# Tuning a minibinder against tRNA adenosine deaminase

The target is tRNA adenosine deaminase from Actinomycetota: MSDVSDANYEASSDGVVAANEVDIAVAAWHEEGRWNLALLPDAHDLPHIIDRLKSQQTNGGAIALLAIDEEFFMLIRVLGSHISMFLSDVTCALDYEVAAEFLELCDLDSPEEDDEPLPVGHLDILADLGVNSMELSALCDDAELFPDEQLEAIASRLGFADQFAELLEL

The starting design is a 64-residue minibinder: MSLEDLPPEYREPIEKVIEKIEEEGVRDPRKLDKKVRKYSREFGIPAEEKRDAKEYVREYFRNN

Computed backbone of the complex, before any changes:
């Protein structure tokens, strides 16, 4: 009997991020007035990333910064038991399984082909850290920026731009 | 960015991408990136050239 557990299973194939699609995967956590950063080398899917953040977080929580395939970025934040997520371009769910999984986890509708490339999710994910929803949305709307540059701008606003650049060898 | 910054084998494919976008009349910068994504796959522009292709197309439509 042939094994029929193949790519047809949405749960087994959905949400897996291919290694060559991940441009940036960084965890950041604030501790005693300082930021600490580390690479996320085993960022396989959203639940795995969330579990890694839960184990890494301190009293100030932890944030994952992900840039995917030159097309979009994602933010995932854990603060205690609270999970917040942000996707820079909803239309990427049409082409990327991790973005489709994001929508499913956030109970958001799938986009249509003609939809605007708008950010979705928890738009106020960084508001308590000084980056409100309008500023995040403006970063996403800036047609001159690629996802890595958008994350660099966020790192600058949060106060860890030098650490971010050093970790990524920029 | 100039077309000469791309490997020679991808210069003709990127011109085909631009032709498709011109045929559709797309000018919104955010939508240009989506069209580059779509047509780069069709005309064989590999992932490692994606950023340069997007930069070139954005600049082409900014200037034309």
């Amino acid at each position: 009997m042939s094994d029929v557990s193949d790519a047809n299973y949405e749960a087994s194939s959905d949400g897996v991020v291919a290694a060559n699609e991940v441009d940036i995967a960084v965890a950041a956590w604030h501790e005693e007035g300082r930021w600490n950063l580390a690479l996320l080398p085993d960022a396989h899917d959203l639940p795995h990333i969330i579990d890694r953040l839960k184990s890494q977080q301190t009293n100030g929580g932890a944030i994952a910064l992900l840039a995917i395939d030159e097309e979009f970025f994602m933010l995932i934040r854990v603060l205690g038991s609270h999970i917040s997520m942000f996707l820079s371009d909803v239309t990427c769910a049409l082409d990327y399984e991790v973005a489709a999984e994001f929508l499913e986890l956030c109970d958001l509708d799938s986009p249509e082909e003609d939809d605007e490339p708008l950010p979705v999710g928890h738009l106020d994910i960084l508001a308590d850290l000084g980056v409100n929803s309008m500023e995040l949305s403006a970063l996403c709307d800036d047609a001159e920026l690629f996802p890595d540059e958008q994350l660099e701008a966020i790192a600058s606003r949060l106060g860890f731009a030098d650490q971010f650049a050093e970790l990524l060898e920029l | 960015m100039s077309l000469e910054d791309l490997p020679p084998e991808y210069r003709e494919p990127i011109e085909k991408v631009i032709e498709k976008i011109e045929e559709e009349g797309v000018r919104d910068p955010r939508k240009l990136d989506k069209k580059v994504r779509k047509y780069s796959r069709e005309f064989g522009i590999p992932a490692e050239e994606k950023r340069d292709a997007k930069e070139y197309v954005r600049e082409y439509f900014r200037n034309n």

The site is strongly acidic. Target residues Asp69, Glu70, Glu71 and Asp95 offer carboxylates, as does the loop from Glu113 to Glu116, while the target's Pro117, Ala143 and Phe146 provide nonpolar surface. The binder faces them with its second and third helices, both rich in lysine and arginine.

All structures here are computer models, and the effects on binding are predicted from them rather than measured. Residues belong to the binder unless identified as the target's.

## Round 1: Arg37Tyr and Arg58His

Arg37, on helix 2, forms salt bridges with target Glu71 and Asp95. Arg58, on helix 3, hydrogen-bonds to the backbone of target Ala143 and rests against target Phe146.

Replacing both gives a variant that scores far below the starting design, which remains the current lead. The model cannot place the variant reliably. Losing positive charge against an acidic site is a plausible cause, but the mutations cannot be judged separately.

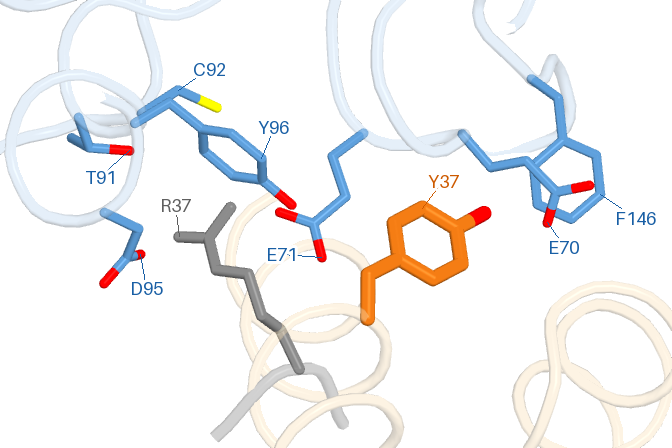
Arg37Tyr is shown with the old side chain in gray, the new one in orange, and target residues including Glu71, Asp95 and Tyr96 in blue. Dashes in these pictures mark polar contacts in a single prediction; a bond that most other predictions lack is treated as absent in the text.

## Round 2: Ala47Lys

Ala47, on helix 3, only grazes target Asp69. The predicted effect of lysine here is positive, and the variant becomes the current lead.

Lys47 lies along target Asp69 and forms a salt bridge with target Asp23. The longer side chain probably helps by carrying a positive charge to a carboxylate beyond alanine's reach. Elsewhere, Lys38 gains a salt bridge with target Glu113.

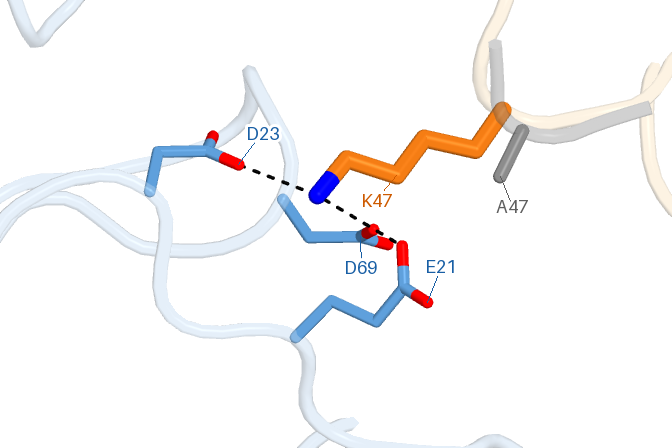
Ala47Lys appears with target Glu21, Asp23 and Asp69.

## Round 3: Arg41Phe and Arg58Phe

Phenylalanine replaces both Arg41, a helix 2 residue paired with target Asp95, and Arg58, which meets target Ala143 and Phe146. The result scores far below the current lead.

Phe41 finds no stable partner, while Phe58 leans on target Ala143 and Glu144. These rings can supply neither a salt bridge nor a hydrogen bond to the backbone, which may explain the cost.

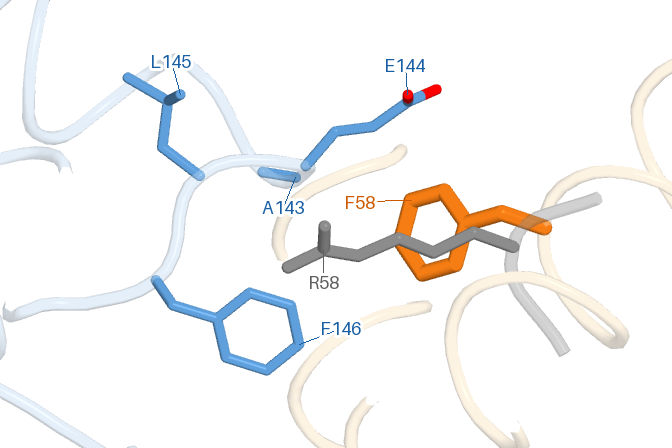
Arg58Phe is drawn beside target Ala143, Glu144 and Phe146.

## Round 4: Lys54Arg

Lys54, on helix 3, touches the target through a hydrogen bond to the Glu70 backbone, a salt bridge with Glu71 and packing against Phe146. Arginine keeps its charge.

The predicted effect is strongly negative, and no trustworthy binding orientation emerges. This spot may suit lysine's compact ammonium group better than arginine's broad, flat guanidinium.

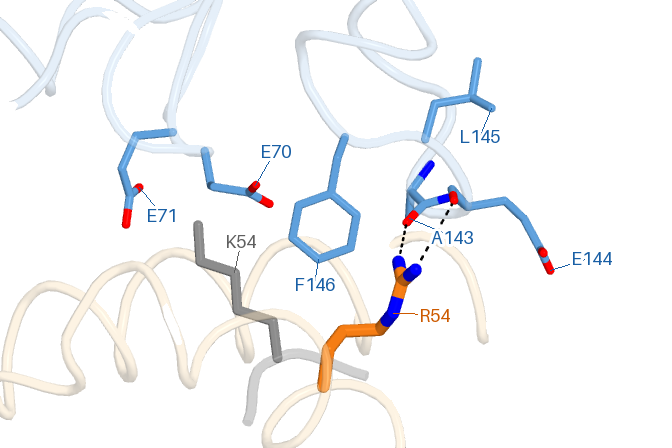
Lys54Arg is shown with target Glu70, Glu71 and Phe146.

## Round 5: Lys34Glu and Lys50Met

Lys34, on helix 2, touches target Thr91 and hydrogen-bonds to the target backbone at Glu113 and Asp115. Lys50, on helix 3, pairs with target Asp69 and Glu71 and hydrogen-bonds to target Tyr96.

This variant scores far below the current lead. Glu34 sits near the like charge of target Asp95, and Met50 holds no lasting contact. Both repulsion and the loss of polar bonds could contribute.

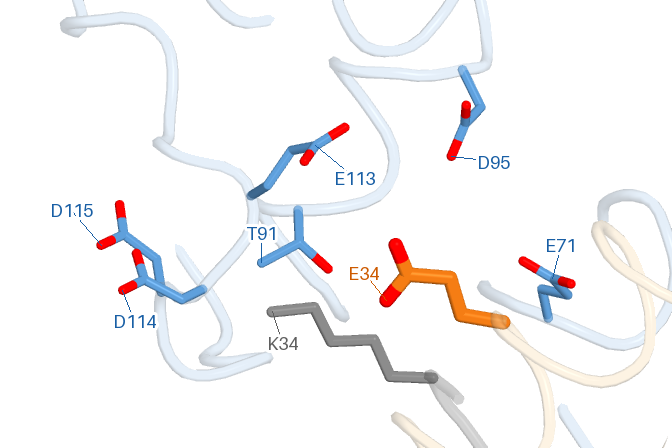
Lys34Glu appears with target Thr91, Asp95, Glu113 and Asp115.

## Round 6: Arg30Leu and Lys50Arg

Arg30, on helix 2, hydrogen-bonds to the target backbone at Pro117 and Cys140. It becomes leucine, while Lys50, the partner of target Asp69, Glu71 and Tyr96, becomes arginine.

Together they have a large negative predicted effect. The modelled complex is too uncertain for its contacts to say which mutation matters.

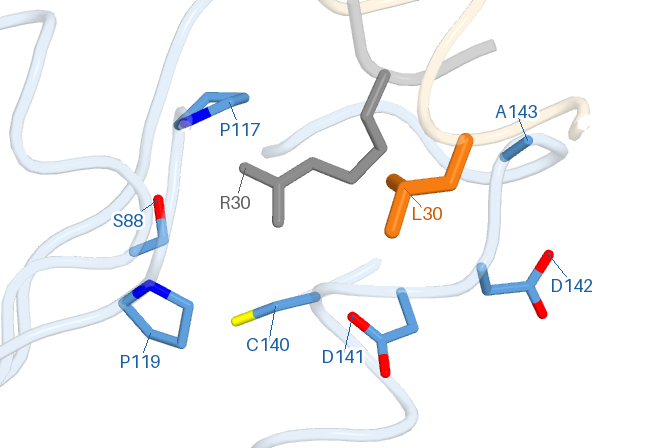
Arg30Leu is drawn with target Pro117, Cys140 and Asp141.

## Round 7: Arg30Asp and Lys54His

Arg30 lies against target Pro117, Cys140 and Asp141, and Lys54 engages target Glu70, Glu71 and Phe146. With aspartate and histidine in their places, the design scores far below the current lead.

It has no dependable modelled position. A likely reason is electrostatic: aspartate brings negative charge toward an acidic surface, and histidine is short and mostly neutral.

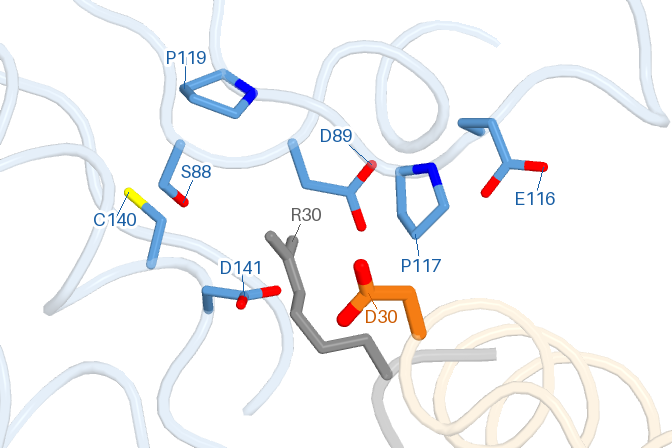
Arg30Asp is overlaid on the earlier design's pose, with target Glu116, Pro117 and Asp141.

## Round 8: Lys47Arg

Lys47 pairs with target Asp23 and lies along target Asp69. Exchanging it for arginine has a strongly negative predicted effect, so lysine stays.

The variant cannot be placed with confidence, leaving no contacts to interpret. Since charge is unchanged, side-chain shape is the likelier cause.

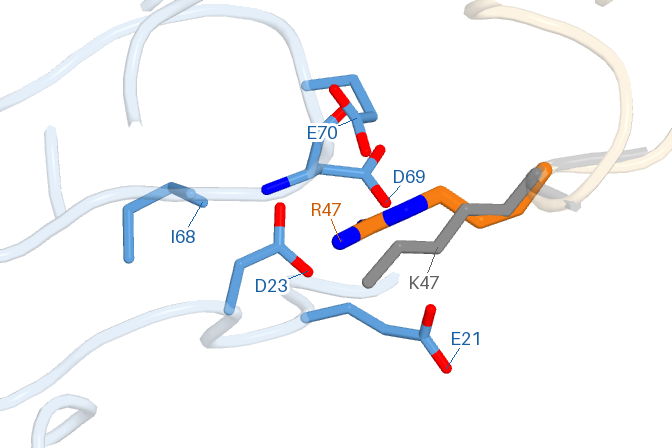
Lys47Arg is overlaid on the earlier design's pose, with target Glu21, Asp23 and Asp69.

## Round 9: Lys31Trp and Arg41Lys

Both residues form salt bridges from helix 2, Lys31 with target Glu116 and Arg41 with target Asp95. The double mutant scores above the current lead and replaces it, so Trp31 and Lys41 join Lys47.

Trp31 spreads across the target loop from Asp114 to Pro117, and Lys41 preserves the bridge to target Asp95. Broad packing by the indole ring may outweigh the lost charge pair, although this round does not isolate either mutation.

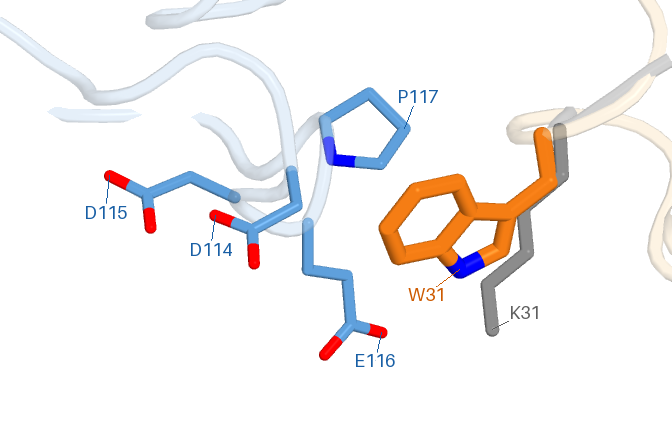
Lys31Trp is shown with target Asp114, Asp115, Glu116 and Pro117.

## Round 10: Lys34Trp and Arg58Met

Lys34 now touches target Thr91 and Pro117 while bonding to the target backbone at Glu113 and Asp115. Arg58 still meets target Ala143 and Phe146.

The predicted effect of mutating both is negative. Trp34 hydrogen-bonds to target Thr91 and rests on target Pro117, but Met58 only brushes target Ala143. The new contacts probably fail to repay the lost backbone bonds and positive charge.

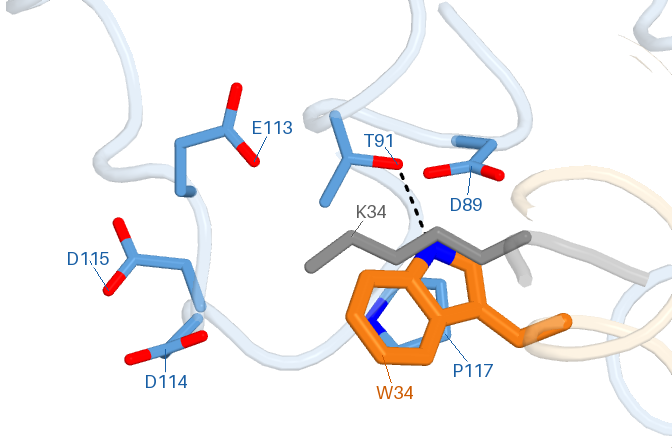
Lys34Trp appears with target Thr91, Glu113, Asp115 and Pro117.

## Round 11: Trp31Asn and Lys50Arg

Trp31 covers the target loop from Asp114 to Pro117, and Lys50 engages target Asp69, Glu70, Glu71 and Tyr96. The variant scores below the current lead.

Asn31 hydrogen-bonds to target Glu116 and touches target Pro117, covering less of the loop. Arg50 keeps the salt bridges but loses the hydrogen bond to the target's Asp69 backbone. Either loss could account for the decline.

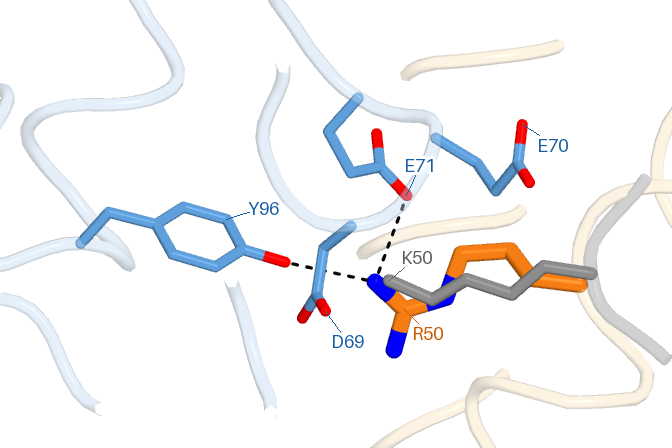
Lys50Arg is drawn with target Asp69, Glu70, Glu71 and Tyr96.

## Round 12: Lys54Arg

This mutation returns in a design carrying Trp31 and Lys41, where Lys54 still contacts target Glu70, Glu71 and Phe146. Again the predicted effect is large and negative.

Arg54 makes the same kinds of contact as lysine, so these do not explain the result. However, Arg51 loses its packing against target Glu70, and Arg58 against target Phe146, suggesting that the bulkier group unsettles its neighbors.

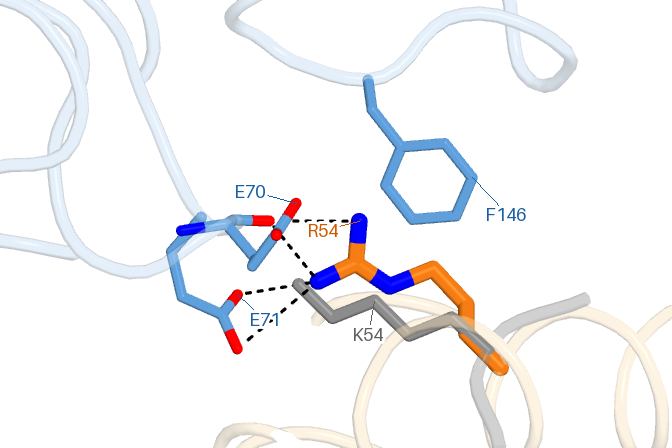
Lys54Arg appears beside target Glu70, Glu71 and Phe146.

## Round 13: Arg37Tyr and Arg58Met

In the current lead, Arg37 bridges target Glu71, Asp89 and Asp95 and hydrogen-bonds to target Thr91. Arg58 contacts target Ala143 and Phe146.

The new design scores far below the current lead. Tyr37 bonds to the target's Glu70 backbone and rests against target Glu71, while Met58 hardly reaches target Ala143. Neutral tyrosine cannot replace arginine's network of salt bridges, which is probably part of the penalty.

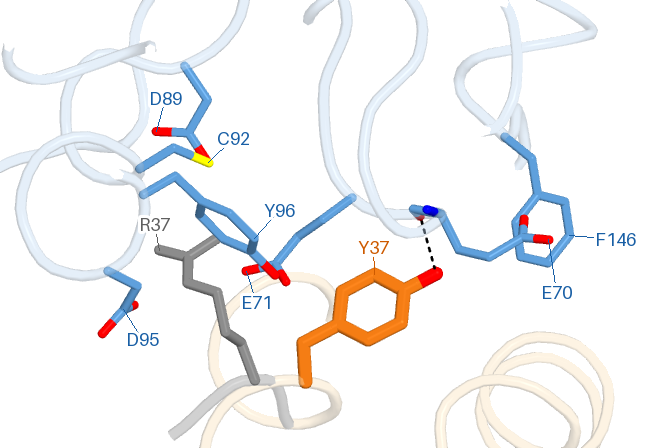
Arg37Tyr is shown with target Glu70, Glu71, Asp89 and Asp95.

## Round 14: Trp31Lys and Lys50Arg

Trp31, lying over target Asp114 to Pro117, reverts to lysine. Lys50, beside target Asp69, Glu71 and Tyr96, becomes arginine. The predicted effect is strongly negative.

Lys31 pairs with target Glu116, and Arg50 retains only a bridge to target Asp69. This variant differs from that of round 11 only at position 31 and falls further, suggesting that charge is not what this position needs.

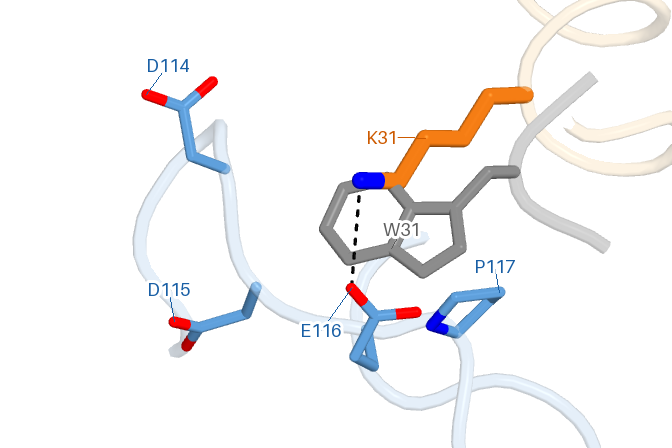
Trp31Lys is drawn with target Asp114, Asp115, Glu116 and Pro117.

## Round 15: Arg30Leu

Arg30 now touches target Pro117 and forms a salt bridge with target Asp141. The predicted effect of leucine alone is about neutral, and the current lead is kept.

Leu30 settles against target Asp141 and Ala143, so packing may compensate for the lost bridge. This points toward Lys50Arg as the problem in round 6, although that round starts from a different design.

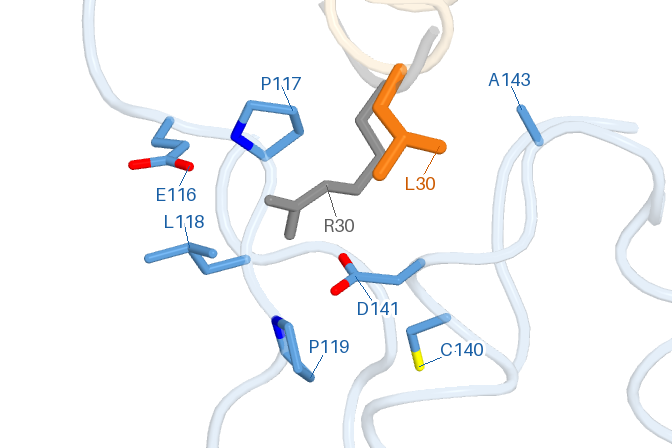
Arg30Leu appears with target Pro117, Asp141 and Ala143.

## Round 16: Asp33Asn and Glu55Ile

Asp33, on helix 2, makes only glancing contact with target Glu71. Glu55, on helix 3, lies against target Phe146. The variant scores above the current lead, and both mutations are kept.

Asn33 hydrogen-bonds to the backbone of target Ala143, and Ile55 offers target Phe146 a nonpolar partner. Each mutation also removes a negative charge facing an acidic surface. All of this plausibly helps, but the credit cannot be divided.

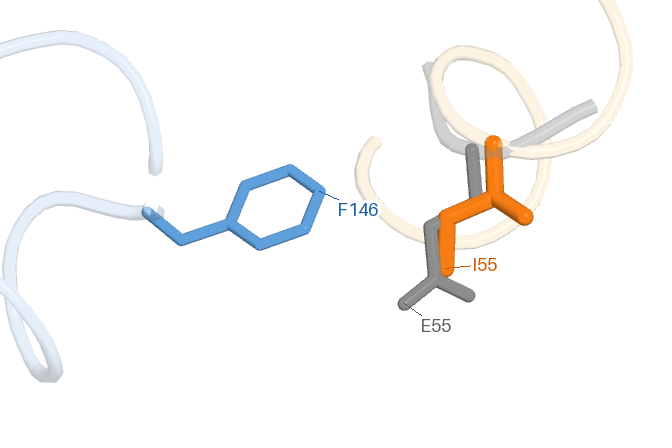
Glu55Ile is shown beside target Phe146.

## The final design

The best design overall comes from round 16: MSLEDLPPEYREPIEKVIEKIEEEGVRDPRWLNKKVRKYSKEFGIPKEEKRDAKIYVREYFRNN

It carries Lys31Trp, Asp33Asn, Arg41Lys, Ala47Lys and Glu55Ile. It scores far above the starting design, and its interface is predicted with confidence.

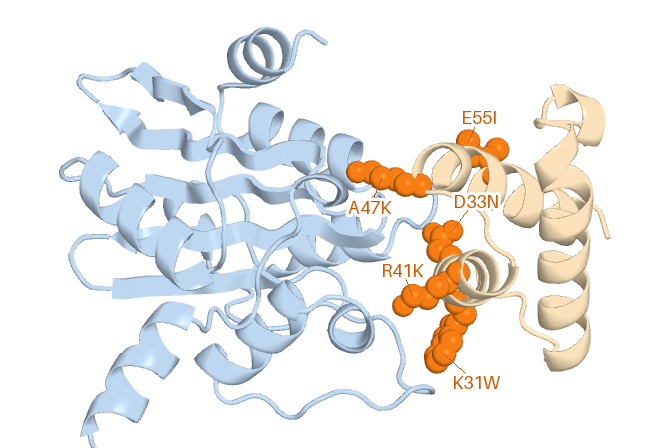
The whole final complex is shown with the target in pale blue, the binder in pale orange, and side chains that differ from the start as orange spheres.

## What this target wants from a binder

The predictions favor positive side chains that meet the target's carboxylates and backbone. On helix 2, Arg37 spans target Glu71, Asp89 and Asp95, Lys34 bonds to the backbone of the acidic loop, and Lys41 pairs with target Asp95. On helix 3, Lys47 reaches target Asp23, while Lys50 and Lys54 engage target Asp69 to Glu71. Arginine is also favored at 58, though it is never replaced alone.

Around these charges, the favored designs have tryptophan at 31 over the target loop ending at Pro117, neutral asparagine at 33 near target Ala143, and isoleucine at 55 against target Phe146. Each of these arrives with a second mutation, so its own share is uncertain. Position 30 appears to accept leucine as well as arginine.

The predictions argue against arginine at 47 or 54, and probably at 50, even though it preserves charge. Evidence from paired mutations also disfavors acidic residues at 30 or 34 and uncharged replacements at 34, 37, 41, 50 or 58. On this acidic site, predicted binding depends on the shape of a positive side chain as well as its charge.